Biochemist: I have two sequences to work through. The target is a Rha family transcriptional regulator from Aquitalea sp. USM4, possibly just one domain of it: MEPIDKAISLAGNPTRLAKLVGLSQPTVRAWKLREKRIEADNVLKVSAALGYQVTPHELRPDIYPFETDAIPHEFREVLKEGK
The binder is a nanobody of 126 residues, numbered sequentially along the chain: QVQLVESGGGSVQAGGSLRLSCAASGNTSSINTMGWFRQAPGKEREGVAALETLLGTTYYADSVKGRFTVSLDNAKNTVYLQMNSLKPEDTALYYCAAVNSILGEFALLERLYKYWGQGTQVTVSA

The predicted pose of the binder on its target:
């Protein structure tokens, strides 16, 4: 499953993901339809809103090359324990 | 910048009910999960119930399932904890907490919560 599809699934649908992150539904829909790649500005917003269940590395490995990039310590510990 | 204020604590006899309230103010639009935690004397603080503010998904500790219900009034930015069939072991200081993320299965882990109230005491006598 592609990272953006996982993010949409965790939120329920594109409209709900948009509301969770404070973006427009058309913005999220463009990502779902592969019309646009998720923008650098929005990677952190999406990942944070989902509790880092989709990481910045997963969304944009070209910007965040390491698996734990931009993940707060407390979330890193919890996600490790959940494995 | 979110402020949380709990109310509704008090003393009741076992078998009784109480409803706790937690009013959120400040920059509340980014709050995606709100939770209730409790700490009894000499024990670690534990998660009780949590609610995702947009999706309405709820989470409960096993010890309170069927007895406690968490709910949200979006118009008032207020989360409630309805506590029924109270037991002496429910005696604790109850805290409201909030965070900007959905947490899924981790919704009862206090270390993921950013904003905290000062707590309201619940005392259940035998």
């Amino acid at each position: 499953m592609e990272p953006i599809d996982k993010a949409i699934s965790l939120a329920g649908n594109p409209t709900r993901l948009a509301k969770l992150v404070g973006l427009s539904q058309p913005t999220v829909r463009a990502w779902k339809l592969r019309e646009k790649r998720i923008e650098a500005d929005n990677v952190l917003k999406v990942s944070a809103a989902l509790g880092y269940q989709v990481t910045p590395h997963e969304l944009r490995p070209d910007i965040y090359p390491f698996e734990t990039d931009a993940i707060p310590h407390e979330f890193r510990e919890v996600l490790k324990e959940g494995k | 910048q979110v402020q949380l204020v709990e109310s509704g604590g008090g003393s009741v006899q076992a078998g009784g009910s109480l409803r706790l309230s937690c009013a959120a103010s400040g920059n509340t639009s980014s709050i995606n999960t709100m939770g209730w935690f409790r700490q009894a004397p000499g024990k670690e603080r534990e998660g009780v119930a949590a609610l995702e503010t947009l999706l309405g998904t709820t989470y409960y500790a096993d010890s309170v399932k069927g007895r406690f219900t968490v709910s949200l009034d979006n118009a008032k930015n207020t989360v409630y904890l309805q506590m029924n069939s109270l037991k002496p072991e429910d005696t604790a200081l109850y805290y409201c907490a909030a965070v900007n993320s959905i947490l899924g299965e981790f919704a009862l882990l206090e270390r993921l919560y950013k904003y905290w109230g000062q707590g309201t005491q619940v005392t259940v006598s035998a």
Where do they meet?

Structural biologist: On the target, helical residues supply most of the site: Leu10, Arg16, Lys19 and Leu20, then Ala48 to Leu50, then a stretch from His73 to Glu81. Loop residues Gly51, Gln53, Gly82 and Lys83 complete it. So there are greasy patches, with acids at one end and bases at Arg16, Lys19 and Lys83. The binder's CDR1 and CDR2 face the Leu20 area, while its long CDR3 runs from Ala48 to the Val78 helix. Every structure and every outcome we discuss comes from a prediction model, not from an experiment, so whether any of these designs really binds is unknown.

Biochemist: Say we engineer Asn32Arg + Ile102Arg into the binder. Asn32, in CDR1, packs on target Leu20 and hydrogen-bonds to its backbone. Ile102, in CDR3, packs on Leu20 and Leu50 and pairs backbone to backbone with Ala49. Gain, loss, or no real change in binding?

Structural biologist: Loss, and a large one, by prediction. The model finds no dependable placement for either arginine, so there are no new contacts to read. Probably two bulky charges suit this greasy patch badly, though the pair can't be split. The parent sequence stays as it was.

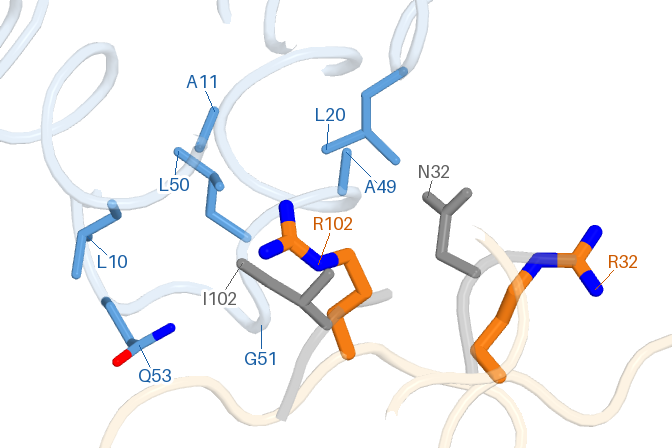
Asn32Arg and Ile102Arg, with the old side chains in gray, the new ones in orange and target residues including Leu20, Ala49 and Leu50 in blue. The close-ups each come from a single predicted structure, whose polar contacts are dashed; the text counts only contacts that most of the models share.

Biochemist: Predict the consequence of Ser101Ala + Leu103Met for target engagement. Both sit in CDR3: the Ser101 side chain hydrogen-bonds to the backbone of target Ala48, and Leu103 packs on Phe75.

Structural biologist: Probably much weaker engagement. Ala101 keeps only faint contact around Ala48, and Met103 leaves Phe75 for a slight touch on Gln53. Nearby, Phe106 loses Gly82. Alanine cannot make the serine's side-chain hydrogen bond, which may be part of the cost, but the methionine swap came with it. Neither is carried forward.

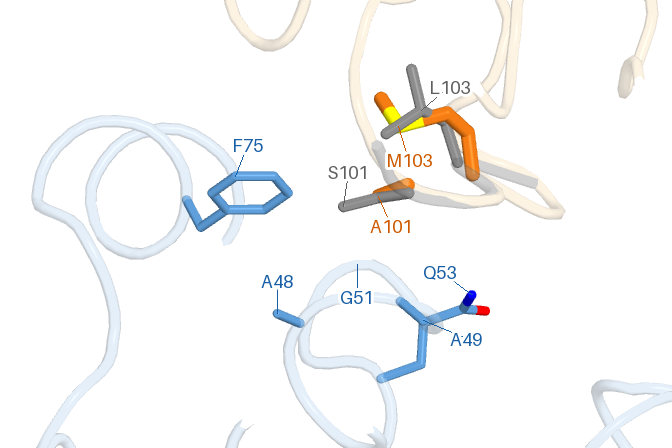
Ser101Ala and Leu103Met beside target residues Ala48, Gln53 and Phe75.

Biochemist: Say whether Leu55Gln + Ile102Gln raises binding. Leu55, in CDR2, packs on target Arg16, and Ile102 is the residue between Leu20 and Leu50.

Structural biologist: It doesn't; predicted binding falls a long way. Neither glutamine gets a trustworthy position in the model. At 102, a polar side chain is probably a poor replacement for a greasy one between two leucines, but the share owed to position 55 is unknown. The parent sequence is still the starting one.

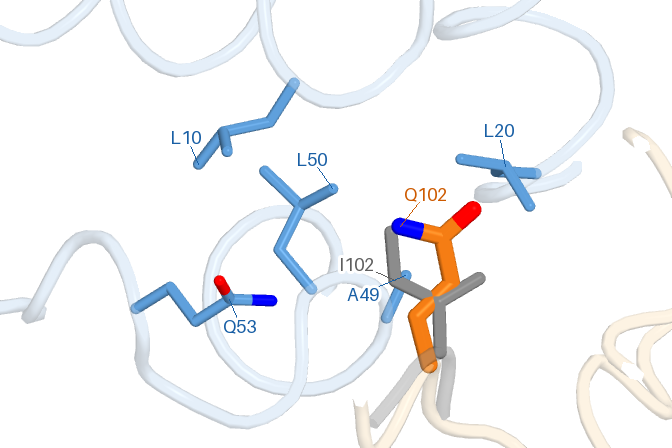
Ile102Gln near target residues Leu20, Ala49 and Leu50.

Biochemist: For the Gly104Ser + Leu109Arg variant, indicate the direction of any change in binding to the target. Both are in CDR3. Gly104 makes only slight contact with target Gln53, and Leu109 packs on Val78.

Structural biologist: Upward: binding is predicted to improve. Ser104 now hydrogen-bonds to Gln53. Arg109 still packs on Val78 and adds a salt bridge to Glu81. Ile102 also gains Leu10 and a hydrogen bond from its own backbone to Gln53, while Phe106 gains Leu79. A positive charge facing an acid is a likely contributor, but the two swaps were made together. Both are carried forward into a new parent sequence.

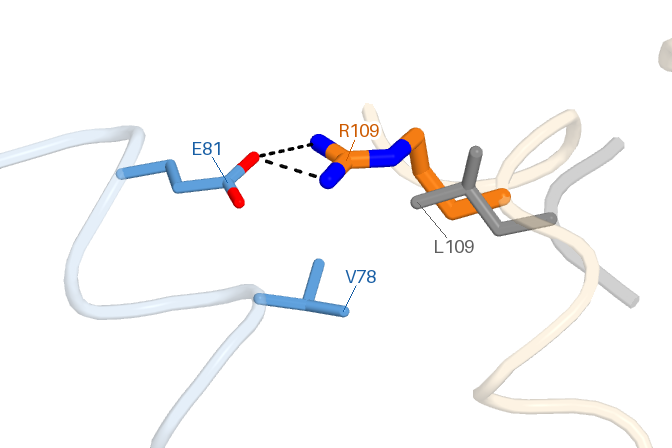
Leu109Arg with target residues Val78 and Glu81.

Biochemist: Does Asn100Arg + Ser101Asn weaken the interaction between the binder and the target? Asn100 only grazes target Ala48 and Ala49, and Ser101 holds the Ala48 backbone.

Structural biologist: No, the interaction is predicted to be essentially unaffected. Arg100 has no steady contact with the target. Asn101 keeps the hydrogen bond to the Ala48 backbone and also packs on Gly51 and Phe75. Arg111 gains a salt bridge to Glu77, while Ile102 loses Leu10. Asparagine can still hydrogen-bond through its side chain, which may be why this variant holds level. With no gain, the parent sequence keeps Asn100 and Ser101.

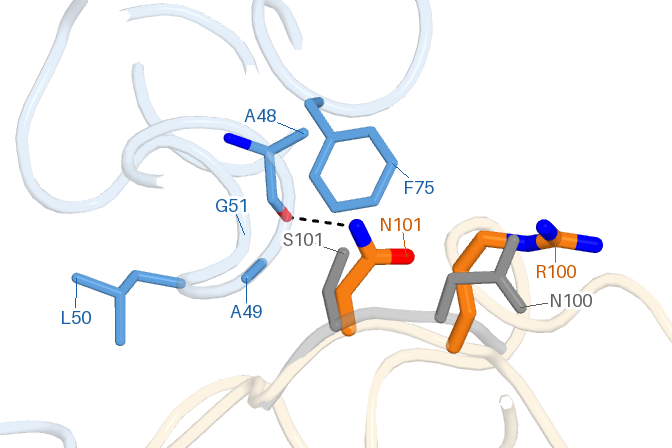
Asn100Arg and Ser101Asn near target residues Ala48, Gly51 and Phe75.

Biochemist: Say we engineer Leu55Gly + Phe106Tyr into that parent. Leu55 now packs on target Ala11 and Arg16, and Phe106 on Val78, Leu79 and Gly82. Gain, loss, or no real change?

Structural biologist: Gain, by prediction. Gly55 keeps little more than a graze on Arg16. Tyr106 holds all three of the old contacts and adds Gln53 and Lys83. Elsewhere, Glu105 now packs on Lys83, and Arg111 forms a salt bridge with Glu74. Tyrosine keeps the aromatic ring and adds a polar hydroxyl, which plausibly suits a spot with both greasy and polar neighbors. The swaps aren't separated, so both enter the new parent sequence.

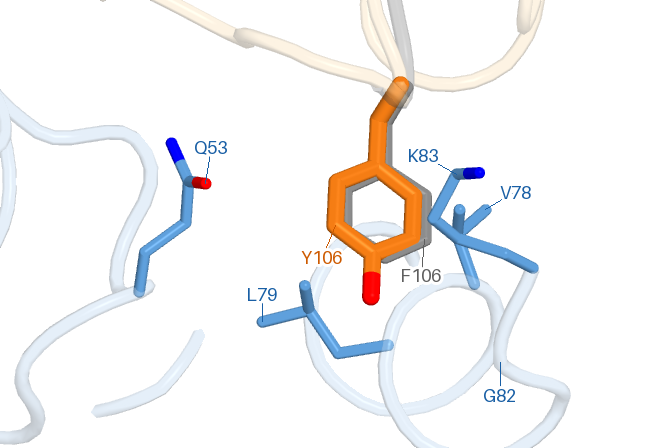
Phe106Tyr with target residues Gln53, Val78, Leu79, Gly82 and Lys83.

Biochemist: Predict the consequence of Glu105Tyr + Leu112Tyr for target engagement. Glu105 packs on target Lys83, and Leu112 on Phe75 and Val78.

Structural biologist: Probably far weaker engagement. The model can't place either tyrosine with any certainty. Glu105 loses its negative charge beside Lys83, and Leu112 is replaced by something bulkier; either could matter, and the contacts don't say which. The parent sequence is unchanged.

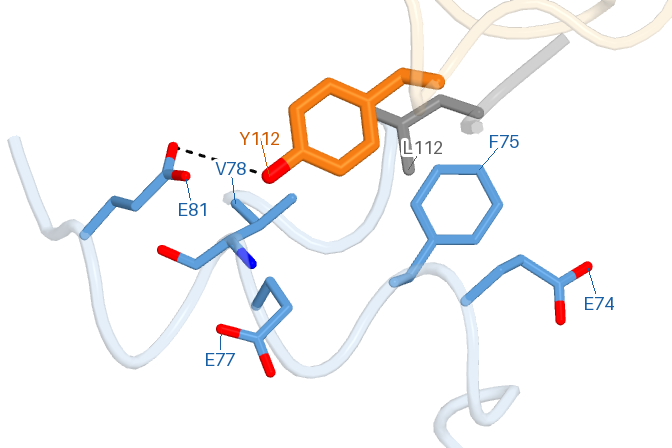
Leu112Tyr near target residues Phe75, Glu77 and Val78.

Biochemist: Say whether Arg109Pro + Leu112Thr raises binding. Arg109 packs on target Val78 and bridges to Glu81, while Leu112 covers Phe75 and Val78.

Structural biologist: It doesn't; it lowers predicted binding, though this is not a collapse. Pro109 still packs on Val78, but the salt bridge to Glu81 is gone. Thr112 keeps Phe75 and Val78 and even adds Glu74. Arg111 gives up its salt bridge with Glu74 and merely packs there. The missing charge at 109 is the plainest suspect, since Thr112 loses no contact. Both swaps are dropped.

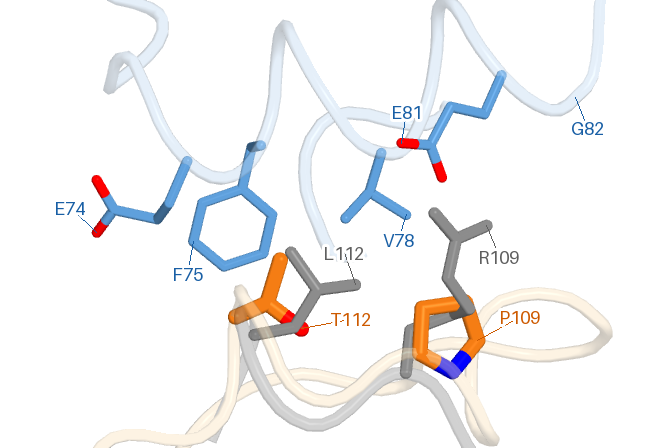
Arg109Pro and Leu112Thr with target residues Glu74, Phe75, Val78 and Glu81.

Biochemist: For the Arg109Ile + Leu112Phe variant, indicate the direction of any change in binding to the target. The same two residues are replaced, this time with greasy ones.

Structural biologist: Downward: predicted binding deteriorates badly. Ile109 has no lasting contact with the target, so both the Val78 packing and the Glu81 salt bridge disappear. Phe112 still packs on Phe75 and Val78, and Arg111 again loses its salt bridge with Glu74. Isoleucine carries no charge to answer Glu81, which probably hurts, although the larger Phe112 may contribute. Arg109 and Leu112 stay.

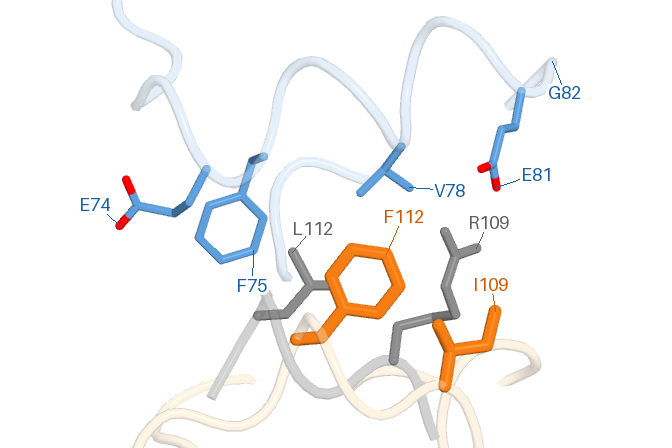
Arg109Ile and Leu112Phe with target residues Phe75, Val78 and Glu81.

Biochemist: Does Ile102Phe + Leu112Phe weaken the interaction between the binder and the target? Ile102 packs on target Leu10, Leu20 and Leu50, and its backbone bonds to Ala49 and Gln53. Leu112 sits on Phe75 and Val78.

Structural biologist: Yes, the model predicts that it weakens the interaction severely. Neither phenylalanine has a reliable position. Both are greasy, so polarity isn't the problem; their extra size may be, though the variant doesn't show which one does the damage. The parent sequence stands.

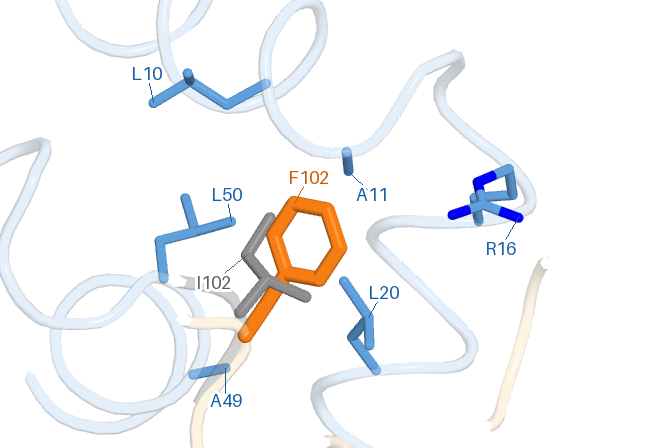
Ile102Phe near target residues Leu10, Leu20, Ala49 and Leu50.

Biochemist: Say we engineer Asn32Leu + Gly55Phe. In the current parent, Asn32 packs on target Leu20, and Gly55 just brushes Arg16. Gain, loss, or no real change?

Structural biologist: Gain, by prediction. Leu32 packs on Leu20 and Ala49, and Phe55 covers Arg16, Lys19 and Leu20. There is a price: Leu54 loses Arg16, and Ile102 loses Leu10 and its backbone hydrogen bond to Gln53. The likely benefit is more greasy surface around Leu20, supplied from two sides, so the credit is shared. Both swaps join the parent sequence.

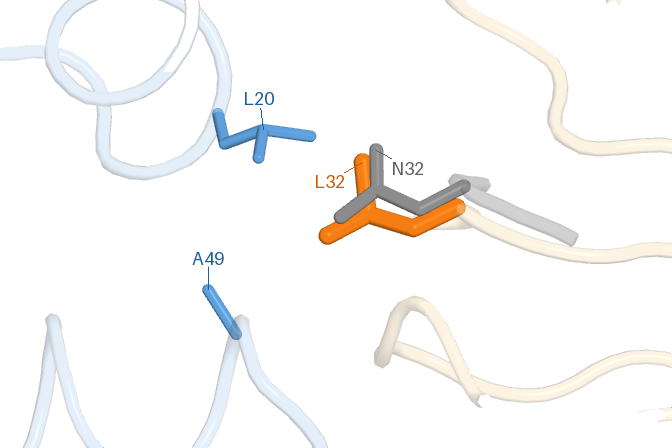
Asn32Leu with target residues Leu20 and Ala49.

Biochemist: Predict the consequence of Arg109Tyr + Arg111Tyr for target engagement. Arg109 packs on target Val78, bridges to Glu81 and hydrogen-bonds to the Gly82 backbone. Arg111 packs on Val78 and bridges to Glu74 and Glu81.

Structural biologist: Probably weaker engagement. Tyr109 retains only Val78, and Tyr111 has just a light touch on Glu74. Tyr106 also loses Gln53 and Leu79. Tyrosine is uncharged at normal pH, so the salt bridges to these acids go, which likely explains much of the drop. Both arginines are kept.

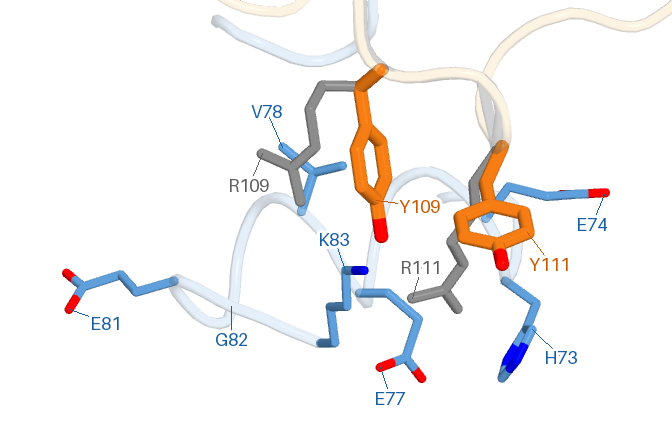
Arg109Tyr and Arg111Tyr among target residues Glu74, Val78, Glu81 and Gly82.

Biochemist: Say whether Phe55Tyr + Arg109Tyr raises binding. Phe55 packs on target Arg16, Lys19 and Leu20, and Arg109 has the contacts you just described.

Structural biologist: It doesn't; it lowers predicted binding. Tyr55 keeps Arg16 and Lys19 but loses Leu20. Tyr109 again keeps only Val78, and Arg111 loses its salt bridge with Glu74. Losing the charge at 109 is a probable cause, with the more polar ring at 55 a possible second. The parent sequence keeps Phe55 and Arg109.

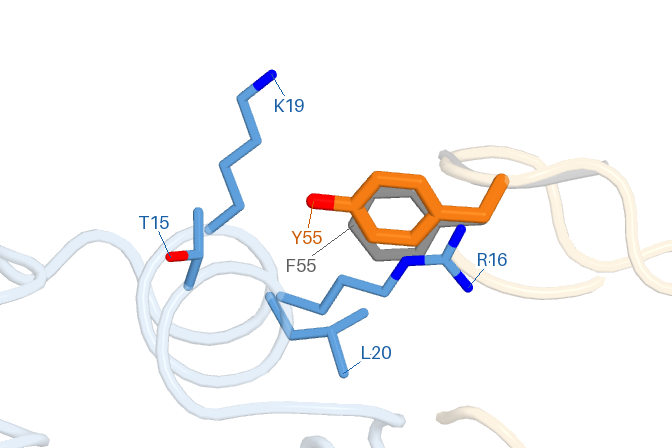
Phe55Tyr with target residues Arg16, Lys19 and Leu20.

Biochemist: For the Ser101Phe + Ile102Phe variant, indicate the direction of any change in binding to the target. Ser101 hydrogen-bonds to the Ala48 backbone, and Ile102 packs on Leu20 and Leu50 and pairs with the Ala49 backbone.

Structural biologist: Downward, and steeply, in the prediction. The model commits to no position for either ring. Phenylalanine's side chain can't replace serine's hydrogen bond, and two large rings side by side may simply be too much bulk here. The swaps aren't separated, and neither is kept.

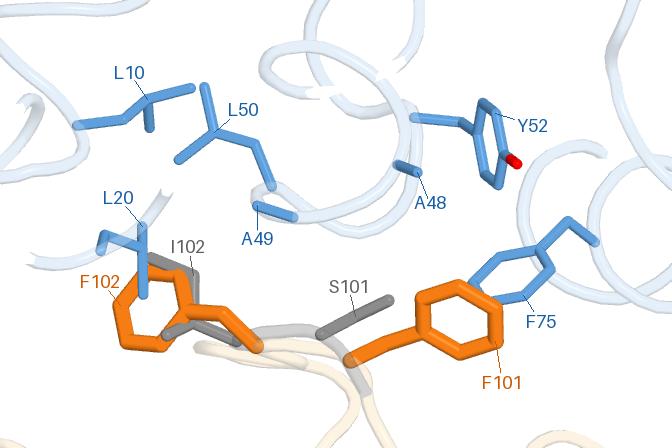
Ser101Phe and Ile102Phe near target residues Leu20, Ala48, Ala49 and Leu50.

Biochemist: Does Leu54Thr + Leu103Phe weaken the interaction between the binder and the target? Leu54 packs on target Lys19 and Leu20, and Leu103 on Phe75.

Structural biologist: Yes, it is predicted to weaken the interaction greatly. Oddly, the new residues look well placed: Thr54 keeps both contacts, and Phe103 keeps Phe75 and adds Gly51. The losses are next door, where Ser104 drops its hydrogen bond to Gln53 and Tyr106 loses Gln53 and Val78. Phe103's extra bulk might disturb those neighbors, but the contacts don't settle it. The parent sequence is unchanged.

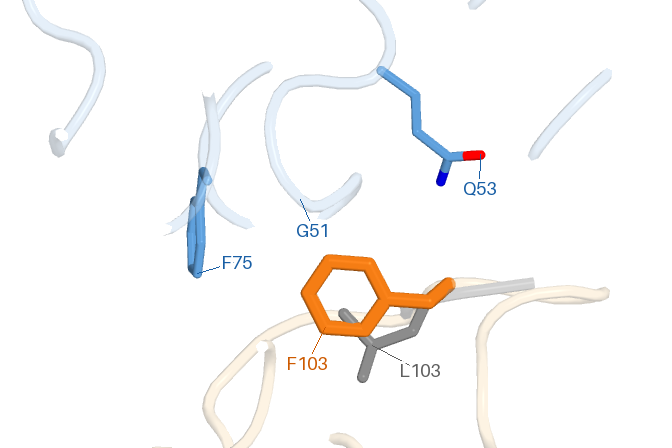
Leu103Phe with target residues Gly51, Gln53 and Phe75.

Biochemist: Say we engineer Leu54Met + Arg111Lys. Leu54 is on Lys19 and Leu20 again, and Arg111 bridges to Glu74 and Glu81 while packing on Val78. Gain, loss, or no real change?

Structural biologist: No real change, by prediction. Met54 keeps both of its contacts. Lys111 still packs on Val78 but swaps the two old salt bridges for one with Glu77. Ile102 regains its backbone hydrogen bond to Gln53. Both swaps preserve the basic character of the side chain, greasy at 54 and positive at 111, which probably explains the level result. Leu54 and Arg111 remain in the parent.

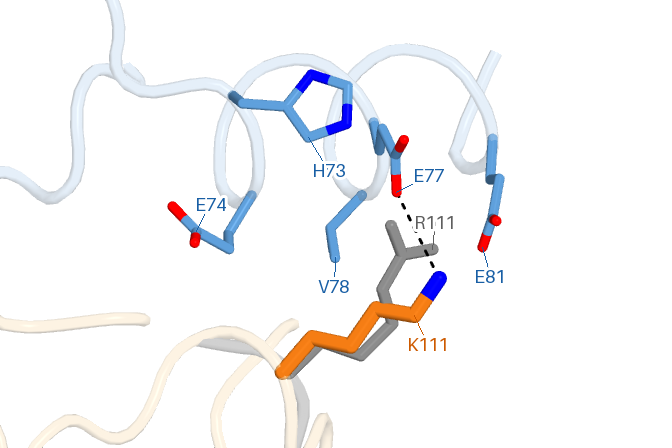
Arg111Lys among target residues Glu74, Glu77, Val78 and Glu81.

Biochemist: Predict the consequence of Tyr106Phe + Leu112Phe for target engagement. Tyr106 packs on target Gln53, Val78, Leu79 and Gly82, and Leu112 on Phe75 and Val78.

Structural biologist: Probably much weaker engagement. Phe106 keeps Val78 and picks up Glu81, but loses Gln53, Leu79 and Gly82. Phe112 holds its old contacts and adds Glu74. Around them, Leu103 loses Phe75, Arg109 loses Val78, and Arg111 loses its salt bridge with Glu74. Losing tyrosine's hydroxyl may matter, but so may the bulk at 112. Neither is carried forward.

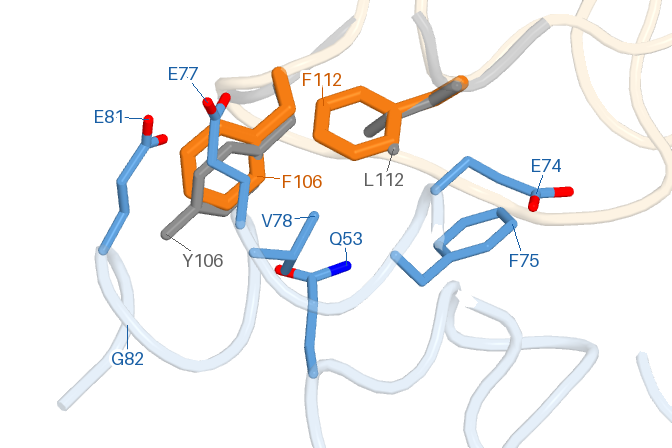
Tyr106Phe and Leu112Phe with target residues Gln53, Phe75, Val78 and Glu81.

Biochemist: Which sequence does that leave as the overall best?

Structural biologist: The parent carrying Asn32Leu, Leu55Phe (reached by way of glycine), Gly104Ser, Phe106Tyr and Leu109Arg. It is predicted to bind far better than the starting design, and its modelled interface is confident: QVQLVESGGGSVQAGGSLRLSCAASGNTSSILTMGWFRQAPGKEREGVAALETLFGTTYYADSVKGRFTVSLDNAKNTVYLQMNSLKPEDTALYYCAAVNSILSEYALRERLYKYWGQGTQVTVSA

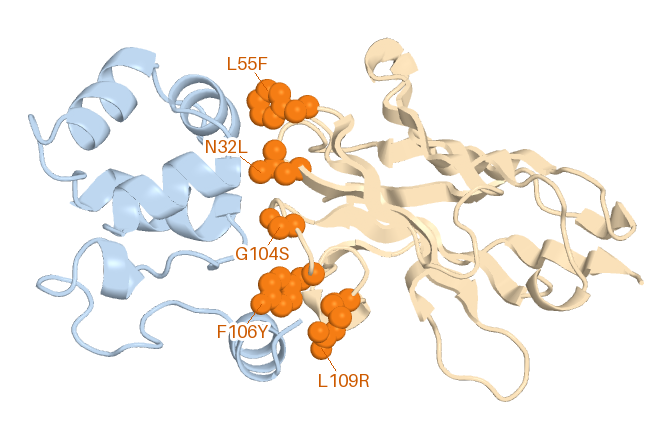
The whole final complex, with the target in pale blue, the binder in pale orange and the side chains that differ from the start as orange spheres.

Biochemist: So what does this target want from a binder?

Structural biologist: Around target Leu20, the predictions favor greasy side chains: leucine at 32, leucine or methionine at 54, and phenylalanine at 55. Position 102 carries the center of the interface and favors isoleucine; arginine, glutamine and phenylalanine there all came with large predicted losses, always alongside another swap. At 101, favor a small side chain that can hydrogen-bond to the Ala48 backbone: serine and asparagine hold up, while variants with alanine or phenylalanine fall. Leucine at 103 is the safe choice against Phe75, and serine at 104 can reach Gln53.

Toward the acidic end, favor arginine at 109, facing Glu81, and a positive charge at 111, where lysine also serves. Every variant that takes the charge from 109 is predicted to be worse, though never as a lone swap. Tyrosine at 106 suits the mixed surface from Gln53 to Gly82, and glutamate at 105 sits sensibly by Lys83. At 112, keep leucine: threonine, tyrosine and phenylalanine all appear only in weaker variants, so the position's own share stays uncertain. Above all, avoid charge or excess bulk in the tight greasy center, and avoid uncharged residues where the target offers its glutamates.